Researcher: The target is a zinc-ribbon domain-containing protein from Shewanella, or possibly one domain of it. The site spans several strands and neighbouring helices, and the binder is an antibody Fv.

Target sequence: MLFIIGMDKQHEHLMPLLETHCHRCNEVTQWHLWKEIEKASLLFIPVWRFTPDYLLVCEQCHDPVKLPREFGKALLEVDNHNDANQAELEALIDKEQHRSRIRP

Starting design: VH: QVQLVQSGAEVKKPGASVKVSCRASGYTFTSYLMHWVRQAPGQGLEWMGWSHLNTGPTNYTQKFQGRVTLTTDTSINTAYMELSRLRPDDTAVYYCAREETGFFGKYRFDPWGQGTLVTVSS VL: QSVLTQPPSASGSPGQSVTISCTGTSNDVLGRRSVSWYQHHPGKAPKLMIYEVSKRPSGVPDRFSGSKSGNTASLTVSGLQAEDEADYYCNSRGPFYTGVFGGGTKLTVL

Folding the sequences together gives this model.
Amino acid sequence: MLFIIGMDKQHEHLMPLLETHCHRCNEVTQWHLWKEIEKASLLFIPVWRFTPDYLLVCEQCHDPVKLPREFGKALLEVDNHNDANQAELEALIDKEQHRSRIRP
Amino acid sequence: QVQLVQSGAEVKKPGASVKVSCRASGYTFTSYLMHWVRQAPGQGLEWMGWSHLNTGPTNYTQKFQGRVTLTTDTSINTAYMELSRLRPDDTAVYYCAREETGFFGKYRFDPWGQGTLVTVSS
Amino acid sequence: QSVLTQPPSASGSPGQSVTISCTGTSNDVLGRRSVSWYQHHPGKAPKLMIYEVSKRPSGVPDRFSGSKSGNTASLTVSGLQAEDEADYYCNSRGPFYTGVFGGGTKLTVL
């Protein structure tokens, strides 16, 4: 008997990551790396877990920025905490927050 | 009430490795960071790194890159700091300290372990 | 090479007040970063005295107070007592959520 398929998202805090400007808060804030896992349920029983997504989330306003999966996974390694990746993270934040906020 | 209990003092020769344990007694959530801080004789406190007790991530200063390994065993609420290729200037008291993490963390270390003296001599 | 600078020593007589400073580098603005203060008696574990610039955890006497102005945080110990003689460290965050301690200040009660 198959008649109810549910789709849920589960979030897991992974680590505090960088401090950088949040355009919604208009100040420098702490950003956190989160894991997002989508699950399928059959009659409210979880039966499948999809490949995780990674989110960068502002500590103050909770505004999320979705990261490319391989980039998000790489940030779990301390060797990838460097100036180039900080610049890329800042660019992603800028791009996503301006896309949703400001139209010239 | 949470207490952090560290393993006993160790004496090592240069080139060896040491592994210090830090066991949390009482109720401990895996949403904590375990920090490692050392103090060499006549010196101040030096932050080494942290490990997330449940999800696996670690962080540490570049000074210890390639020499420090931070691990956890969640089944016994114990964090480990391993320092390899020991030098005499690694002689220090090593502390573990807990930080609550998450959106409402306050960036403070409380409680601290009692400290573990590691002596590196020829 | 600490990014947080403290005087190496401070002193006062019983009953007086002493202030210990903690100054960030010119490119490390403390205006938005939390500062914590730790008391360390030799042979014991460090103890949290102040967090979030000015807050006291339960069990810390109110004669310990913290403040921050610009790029300098301050710990003030009023009504000095003999047991206040210890080393005091400021602490803040570094890049990618690393930790940074000041060099420490030895407080002597005369």
């Amino acid at each position: 008997m198959l008649f109810i398929i549910g789709m849920d998202k589960q979030h897991e805090h992974l680590m505090p990551l960088l401090e950088t400007h949040c355009h919604r808060c208009n100040e420098v804030t702490q950003w956190h790396l989160w894991k997002e896992i989508e699950k399928a349920s059959l009659l409210f029983i979880p039966v499948w877990r999809f490949t995780p997504d990674y989110l960068l989330v502002c500590e103050q306003c909770h505004d999320p920025v979705k990261l490319p999966r391989e980039f998000g996974k790489a940030l779990l390694e301390v060797d990838n905490h460097n100036d180039a990746n900080q610049a890329e993270l800042e660019a992603l934040i800028d791009k996503e927050q301006h896309r949703s906020r400001i139209r010239p | 009430q949470v207490q952090l209990v560290q393993s006993g003092a160790e004496v090592k020769k240069p080139g060896a490795s040491v592994k210090v344990s830090c066991r949390a007694s009482g109720y401990t959530f895996t949403s904590y960071l375990m920090h490692w801080v050392r103090q060499a004789p006549g010196q101040g406190l030096e932050w080494m790194g942290w490990s997330h007790l449940n999800t696996g991530p670690t962080n540490y200063t570049q000074k210890f890159q390639g020499r420090v390994t931070l691990t956890t065993d969640t089944s016994i609420n114990t964090a480990y700091m391993e320092l390899s290729r020991l030098r005499p200037d690694d002689t220090a008291v090593y502390y573990c300290a807990r930080e609550e993490t998450g959106f409402f963390g306050k960036y403070r270390f409380d409680p601290w372990g009692q400290g573990t003296l590691v002596t590196v001599s020829s | 090479q600490s990014v947080l600078t403290q005087p190496p020593s401070a002193s006062g007589s019983p009953g007086q007040s002493v202030t210990i400073s903690c100054t960030g580098t010119s490119n490390d603005v403390l205006g938005r970063r939390s500062v914590s203060w730790y008391q360390h008696h030799p042979g014991k574990a460090p103890k949290l005295m102040i967090y979030e610039v000015s807050k006291r955890p339960s069990g810390v006497p109110d004669r310990f107070s913290g403040s921050k102005s610009g790029n300098t945080a301050s710990l003030t110990v009023s009504g000095l007592q003999a047991e206040d003689e210890a080393d005091y460290y400021c602490n803040s965050r570094g890049p990618f959520y690393t930790g940074v301690f000041g060099g420490g200040t030895k407080l002597t009660v005369l």

Modeller: Structures and binding effects here are a prediction model's presumably sensible estimates, not measurements. Heavy and light residues belong to the antibody, numbered sequentially along each chain rather than by an antibody scheme.

Researcher: What happens with lysine in place of light Tyr97?

Modeller: That CDR-L3 tyrosine rests against target Pro16 and Gln30. The modelled interaction gets far weaker than in the starting design, and the mutant cannot be placed reliably. A flexible, charged chain is probably a poor substitute for a ring lying against proline.

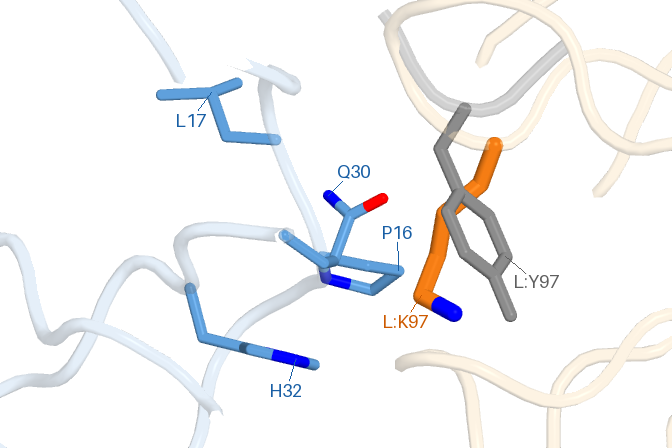
Lysine (orange) in place of light Tyr97 (gray) is overlaid on the earlier pose, with target Pro16, Leu17, Gln30 and His32 in blue. In every panel, a dashed line is a polar contact in that particular model; the discussion ignores those that don't recur across predictions.

Researcher: And valine in place of heavy Thr101?

Modeller: This CDR-H3 threonine only grazes target His13 and Pro16. The modelled interaction gets stronger, making this mutant the current lead. Valine packs against target His13, and exchanging a hydroxyl for a methyl probably gives that ring a better nonpolar surface to rest on.

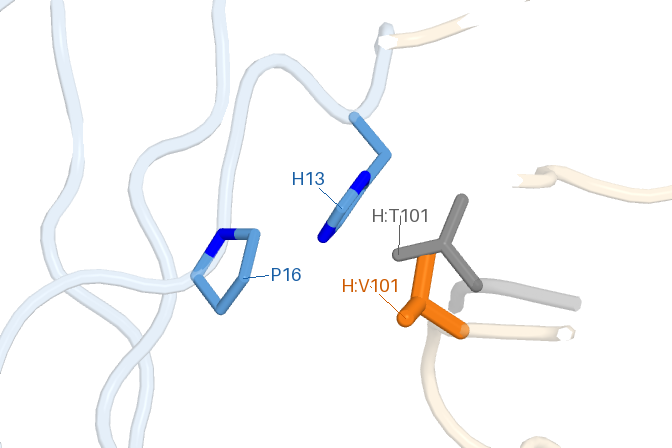
Valine in place of heavy Thr101 appears with target His13 and Pro16.

Researcher: Next door, what about phenylalanine in place of heavy Gly102?

Modeller: The glycine hardly reaches target His13. The modelled interaction is essentially unchanged, so the mutation is not kept. The ring meets target His13, His32 and Trp34, but heavy Val101 loses target His13 and heavy Asn59 loses target Val78. Gains and losses may cancel.

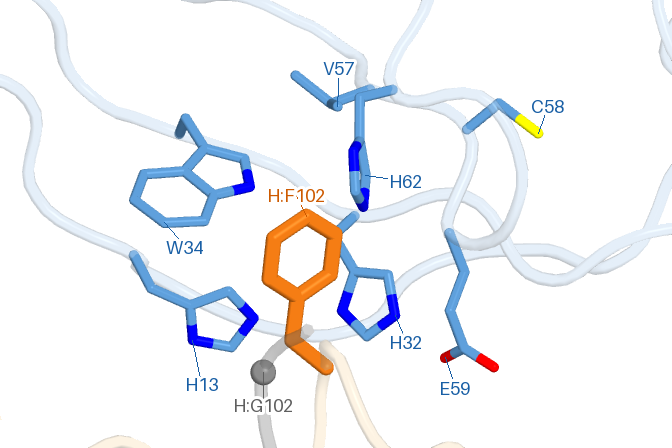
Phenylalanine in place of heavy Gly102 is shown with target residues including His13, His32 and Trp34.

Researcher: Suppose the heavy chain takes tyrosine in place of His52, serine in place of Phe103 and arginine in place of Tyr107?

Modeller: Heavy His52, in CDR-H2, hydrogen-bonds to target His13 and touches Leu14. In CDR-H3, Phe103 lies against target Trp34 and His62, while Tyr107 has no lasting contact. The modelled interaction gets weaker. In a shifted pose, the new tyrosine meets target His13, Met15 and Pro16, serine skims target Glu59, and arginine finds no steady partner. Heavy Leu33 and Trp50 both leave target Pro16, which may contribute, though no single mutation can be blamed.

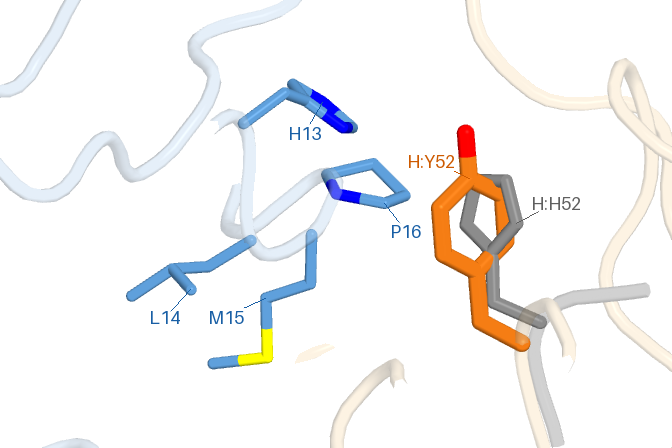
Tyrosine in place of heavy His52 is shown with target His13 to Pro16, the old binder overlaid on the new pose.

Researcher: What does leucine in place of heavy Phe103 do alone?

Modeller: It replaces the ring touching target Trp34 and His62, and the modelled interaction holds about level. Leucine reaches the same residues, suggesting that hydrophobic bulk suffices here. The current lead keeps phenylalanine.

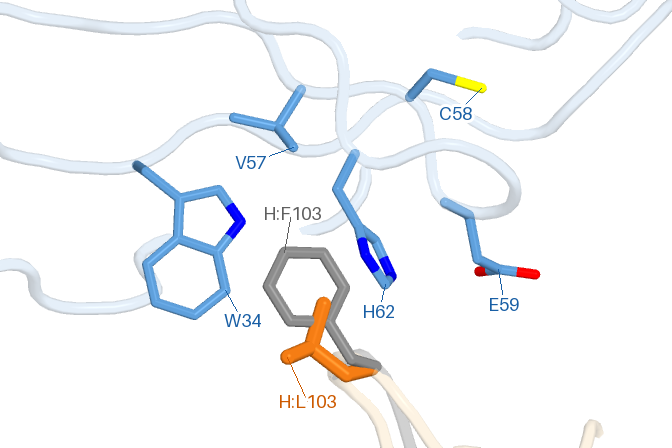
Leucine in place of heavy Phe103 appears with target residues including Trp34 and His62.

Researcher: How about glycine in place of heavy Asn59, serine in place of heavy Val101 and lysine in place of light Arg33?

Modeller: Asn59 in CDR-H2 contacts target Val78, the valine contacts target His13, and Arg33 in CDR-L1 forms a salt bridge with target Glu19. The modelled interaction becomes much weaker. Glycine scarcely reaches its old partner, serine holds no contact, and lysine merely brushes target Gln60. Lost packing and the lost bridge probably both matter; keeping the positive charge does not preserve the pairing here.

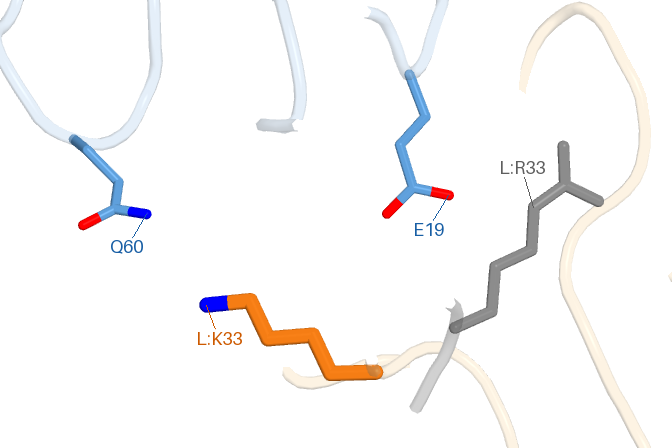
Lysine in place of light Arg33 is drawn with target Glu19 and Gln60.

Researcher: And valine in place of light Phe96?

Modeller: This CDR-L3 ring sits against target Leu17, His81 and Gln86, between strand and helix. With valine, the modelled interaction weakens. The pose shifts, valine only grazes target Glu19, and several heavy-chain contacts rearrange. Valine seems too short to span that space.

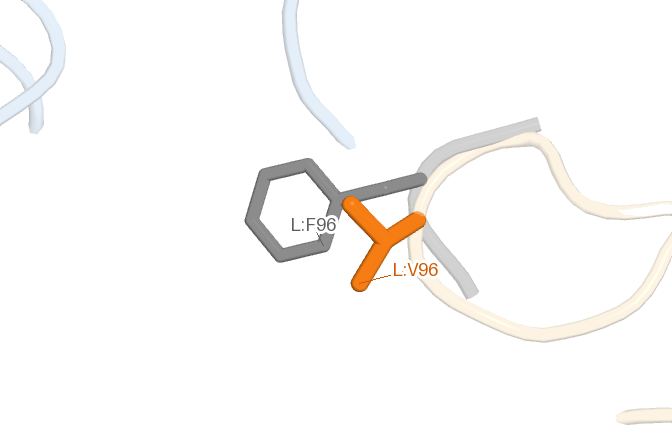
Valine in place of light Phe96 is shown with the old binder overlaid on the new pose and no target residue near enough to draw.

Researcher: What if the heavy chain has phenylalanine in place of Trp50, histidine in place of Asn59 and proline in place of Gly102?

Modeller: Trp50 in CDR-H2 covers target Met15 and Pro16, the asparagine meets target Val78, and the glycine skims target His13. The modelled interaction is far weaker, with no dependable pose. A smaller ring or a stiffened CDR-H3 could be responsible, but the effects cannot be separated.

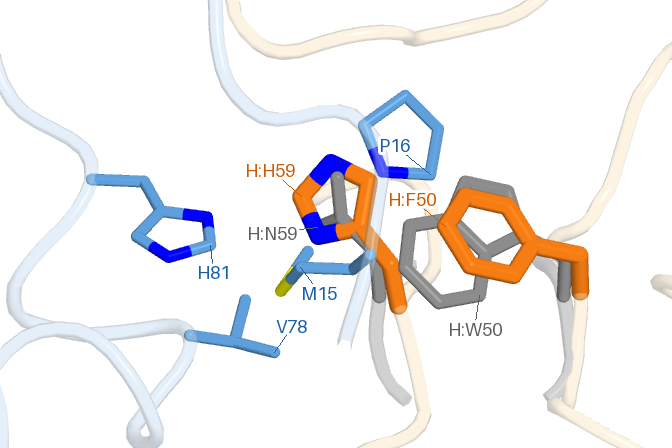
Histidine in place of heavy Asn59 and phenylalanine in place of heavy Trp50 appear with target Met15, Pro16, Val78 and His81.

Researcher: What about isoleucine in place of heavy Leu33?

Modeller: This CDR-H1 leucine leans on target Pro16. The modelled interaction weakens sharply, and the antibody's placement becomes uncertain. Since the two side chains are isomers, shape is the likely cause: branching nearer the backbone may spoil the fit.

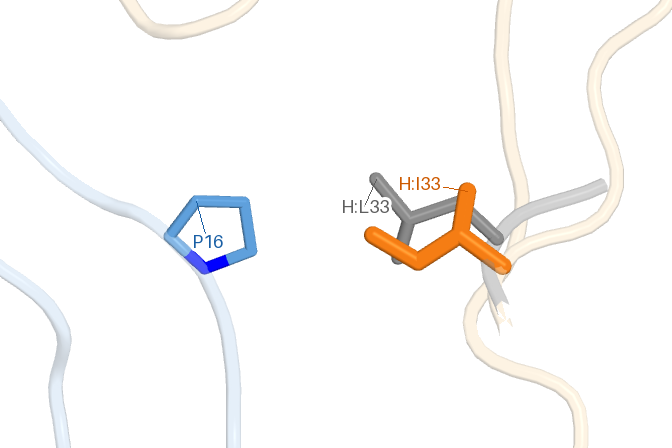
Isoleucine in place of heavy Leu33 is shown with target Pro16.

Researcher: And tryptophan in place of heavy Thr58, tyrosine in place of heavy Gly102 and isoleucine in place of light Tyr97?

Modeller: Thr58 in CDR-H2 brushes target Met15 and Val78, the glycine brushes target His13, and light Tyr97 rests on target Pro16 and Gln30. This mutant has a much weaker modelled interaction and no trustworthy pose. Losing the light-chain ring is a plausible cause, although the added heavy-chain bulk could also interfere.

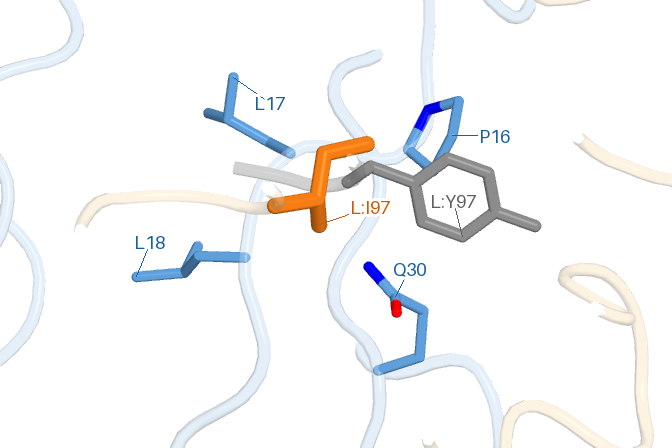
Isoleucine in place of light Tyr97 appears with target Pro16, Leu17, Leu18 and Gln30.

Researcher: How about phenylalanine in place of heavy Gly102, methionine in place of heavy Tyr107 and tryptophan in place of light Phe96?

Modeller: The glycine grazes target His13, the tyrosine has no steady partner, and light Phe96 meets target Leu17, His81 and Gln86. The modelled interaction gets stronger, and all three mutations join heavy Val101 in the current lead.

Tryptophan keeps the old ring's contacts and adds target Leu18, Leu75, Asn85 and Leu89. Heavy Phe102 meets target His13 and Trp34, methionine makes no lasting contact, and heavy Lys106 gains a salt bridge to target Glu59. Some packing is lost, including heavy Val101 against target His13. Fuller coverage of the leucine-rich patch is a likely explanation, since heavy Phe102 alone changes little, but no mutant isolates the tryptophan's gain.

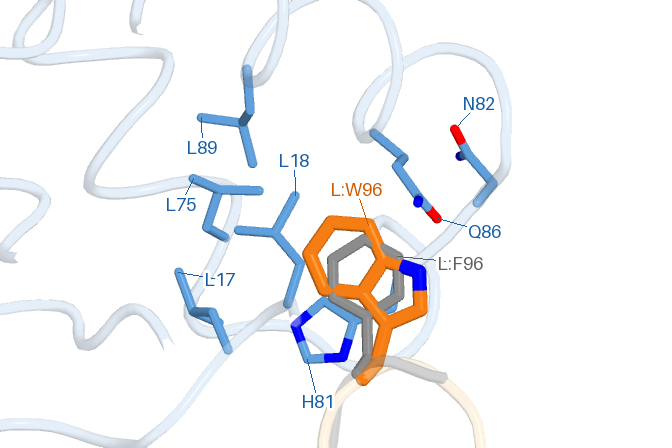
Tryptophan in place of light Phe96 is shown with target residues including Leu17, Leu18, Leu75 and Leu89.

Researcher: What follows from aspartate in place of heavy Pro57, proline in place of light Arg33 and glycine in place of light Trp96?

Modeller: Pro57 in CDR-H2 touches target Leu14 and Met15, the arginine pairs with target Glu19, and the tryptophan covers the leucine-rich patch. The modelled interaction gets far weaker, and no clear pose emerges. Removing nonpolar packing and a salt bridge together probably leaves too little support.

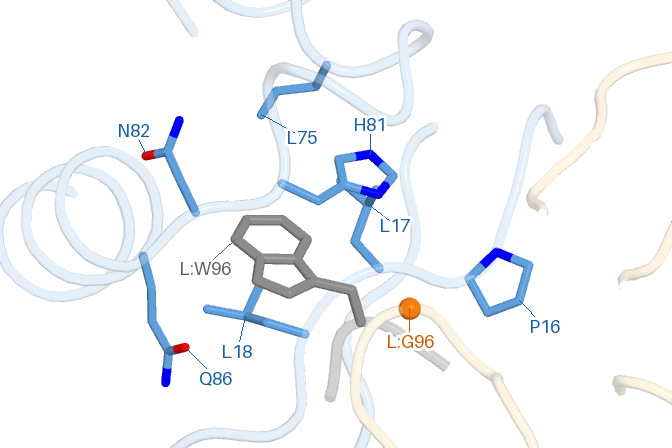
Glycine in place of light Trp96 is overlaid on the earlier pose, with target residues including Leu17, Leu18, Leu75 and His81.

Researcher: What does lysine in place of light Tyr97 do in the current lead?

Modeller: The tyrosine still contacts target Pro16 and Gln30, and its backbone hydrogen-bonds to that of target Leu17. Again the modelled interaction is much weaker, without a reliable placement. The gains elsewhere apparently cannot compensate for this ring.

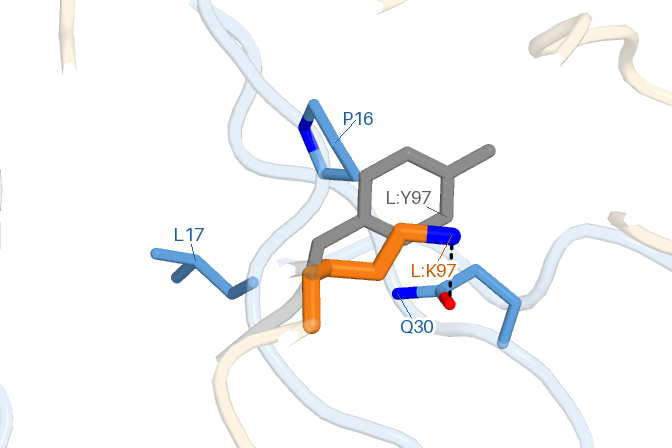
Lysine in place of light Tyr97 appears with target Pro16, Leu17 and Gln30.

Researcher: And in CDR-H2, leucine in place of Trp50, leucine in place of His52 and phenylalanine in place of Pro57?

Modeller: These heavy residues line one target strand: tryptophan on Met15 and Pro16, histidine bonded to His13, and proline on Leu14 and Met15. The modelled interaction weakens greatly. The pose moves and phenylalanine takes over target Met15 and Pro16, while heavy Leu50 has no stable contact and heavy Leu52 just skims target Leu14. Heavy Leu33 and Thr55 lose contacts too, suggesting a disturbed fit along the strand.

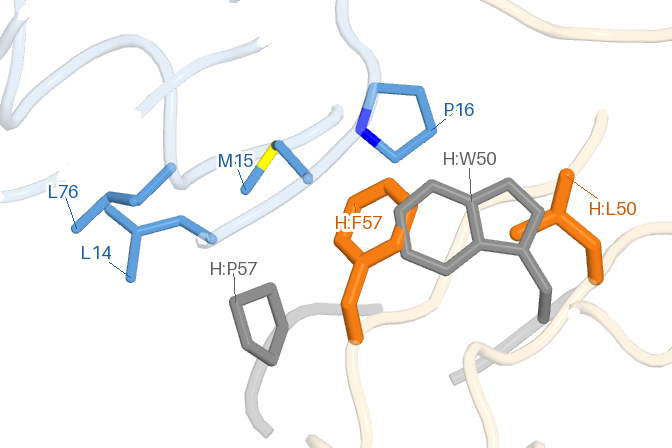
Phenylalanine in place of heavy Pro57 and leucine in place of heavy Trp50 are drawn with target Leu14, Met15, Pro16 and Leu76.

Researcher: What about arginine in place of light Tyr97?

Modeller: That replaces the residue contacting target Pro16, Leu17 and Gln30. A far weaker modelled interaction results, with the pose unresolved. Arginine's flat but charged tip apparently replaces the aromatic ring no better than lysine does.

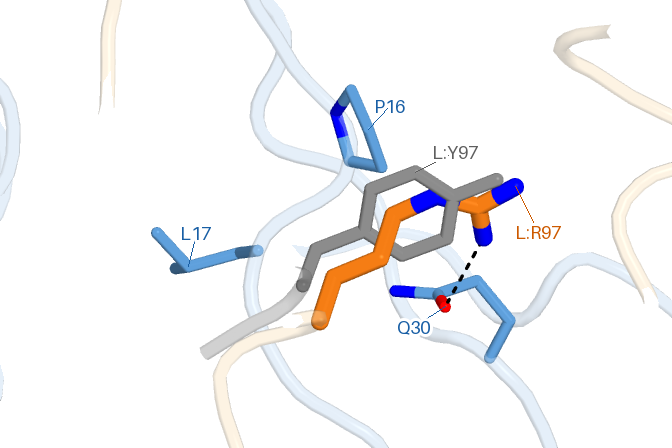
Arginine in place of light Tyr97 is shown with target Pro16, Leu17 and Gln30.

Researcher: And leucine in place of light Trp96?

Modeller: The tryptophan reaches from target Leu17 and Leu18 across to Leu75 and Leu89. The modelled interaction gets much weaker, and no pose is convincing. As with valine here, hydrophobicity seems insufficient without a broad ring.

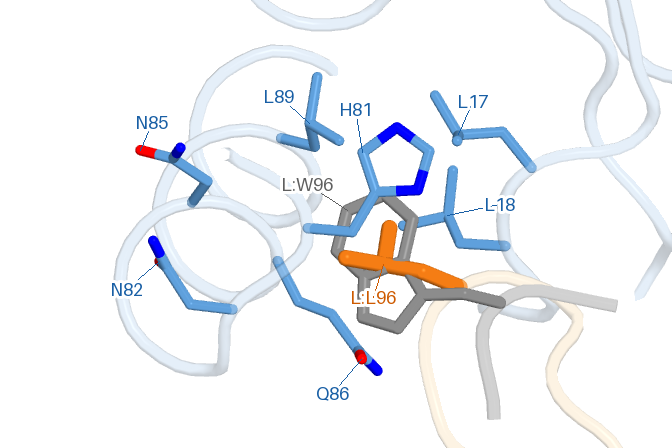
Leucine in place of light Trp96 appears with target residues including Leu17, Leu18, His81 and Leu89.

Researcher: What about threonine in place of heavy Asn59, isoleucine in place of heavy Phe102 and glutamine in place of light Trp96?

Modeller: The asparagine now only brushes target Val78 and His81, the phenylalanine rests on target His13 and Trp34, and the tryptophan occupies the leucine-rich patch. The modelled interaction turns far weaker, leaving the placement in doubt. Polar glutamine probably suits those leucines poorly, though the other mutations may contribute.

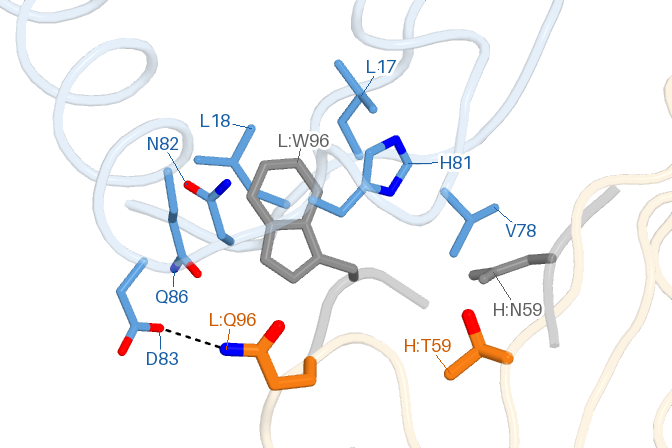
Glutamine in place of light Trp96 and threonine in place of heavy Asn59 are shown with target residues including Leu17, Leu18, Val78 and His81.

Researcher: And asparagine in place of light Arg93?

Modeller: This CDR-L3 arginine forms a salt bridge with target Glu19. The modelled interaction gets stronger, and the mutation enters the current lead. Asparagine hydrogen-bonds to the same glutamate, while heavy Lys106 switches its salt bridge from target Glu59 to Glu19 and hydrogen-bonds to target Gln30. A smaller, neutral residue may ease the crowding of positive charges and admit the lysine.

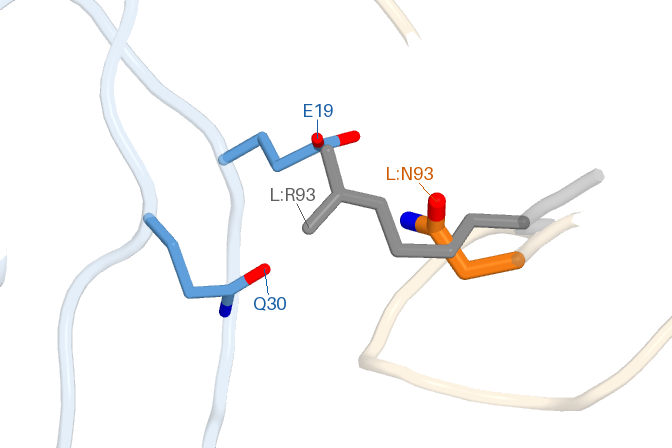
Asparagine in place of light Arg93 appears with target Glu19 and Gln30.

Researcher: Which design comes out best overall?

Modeller: That one, with a modelled interaction far stronger than at the start and a confidently predicted interface. It carries heavy Val101, Phe102 and Met107, plus light Asn93 and Trp96.

Final design: VH: QVQLVQSGAEVKKPGASVKVSCRASGYTFTSYLMHWVRQAPGQGLEWMGWSHLNTGPTNYTQKFQGRVTLTTDTSINTAYMELSRLRPDDTAVYYCAREEVFFFGKMRFDPWGQGTLVTVSS VL: QSVLTQPPSASGSPGQSVTISCTGTSNDVLGRRSVSWYQHHPGKAPKLMIYEVSKRPSGVPDRFSGSKSGNTASLTVSGLQAEDEADYYCNSNGPWYTGVFGGGTKLTVL

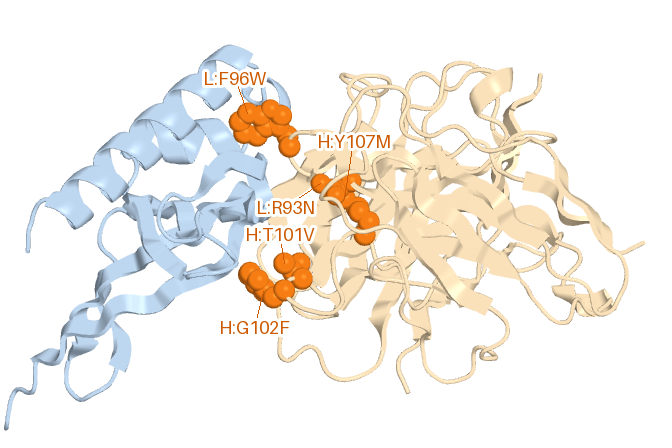
The whole final complex shows the target in pale blue and the binder in pale orange, with side chains that differ from the start as orange spheres.

Researcher: So what does this target want from a binder?

Modeller: The predictions favor neighbouring aromatics in CDR-L3: Trp96 across the target's leucine-rich patch, and Tyr97 against target Pro16 and Gln30. Along the target strand from Glu12 to Pro16, they favor keeping heavy Leu33, Trp50 and Pro57 for packing and heavy His52 and Thr55 for hydrogen bonds, though only Leu33 is tested alone. Near target Trp34, heavy position 103 accepts phenylalanine or leucine, and heavy Phe102 fits without helping by itself. Around target Glu19, they favor positive charges at light Arg32, light Arg33 and heavy Lys106, with neutral, polar light Asn93 alongside.

For predicted binding, the things to avoid are smaller, nonaromatic residues at light 96, positive charges at light 97, isoleucine at heavy 33, and replacing several CDR-H2 contact residues at once.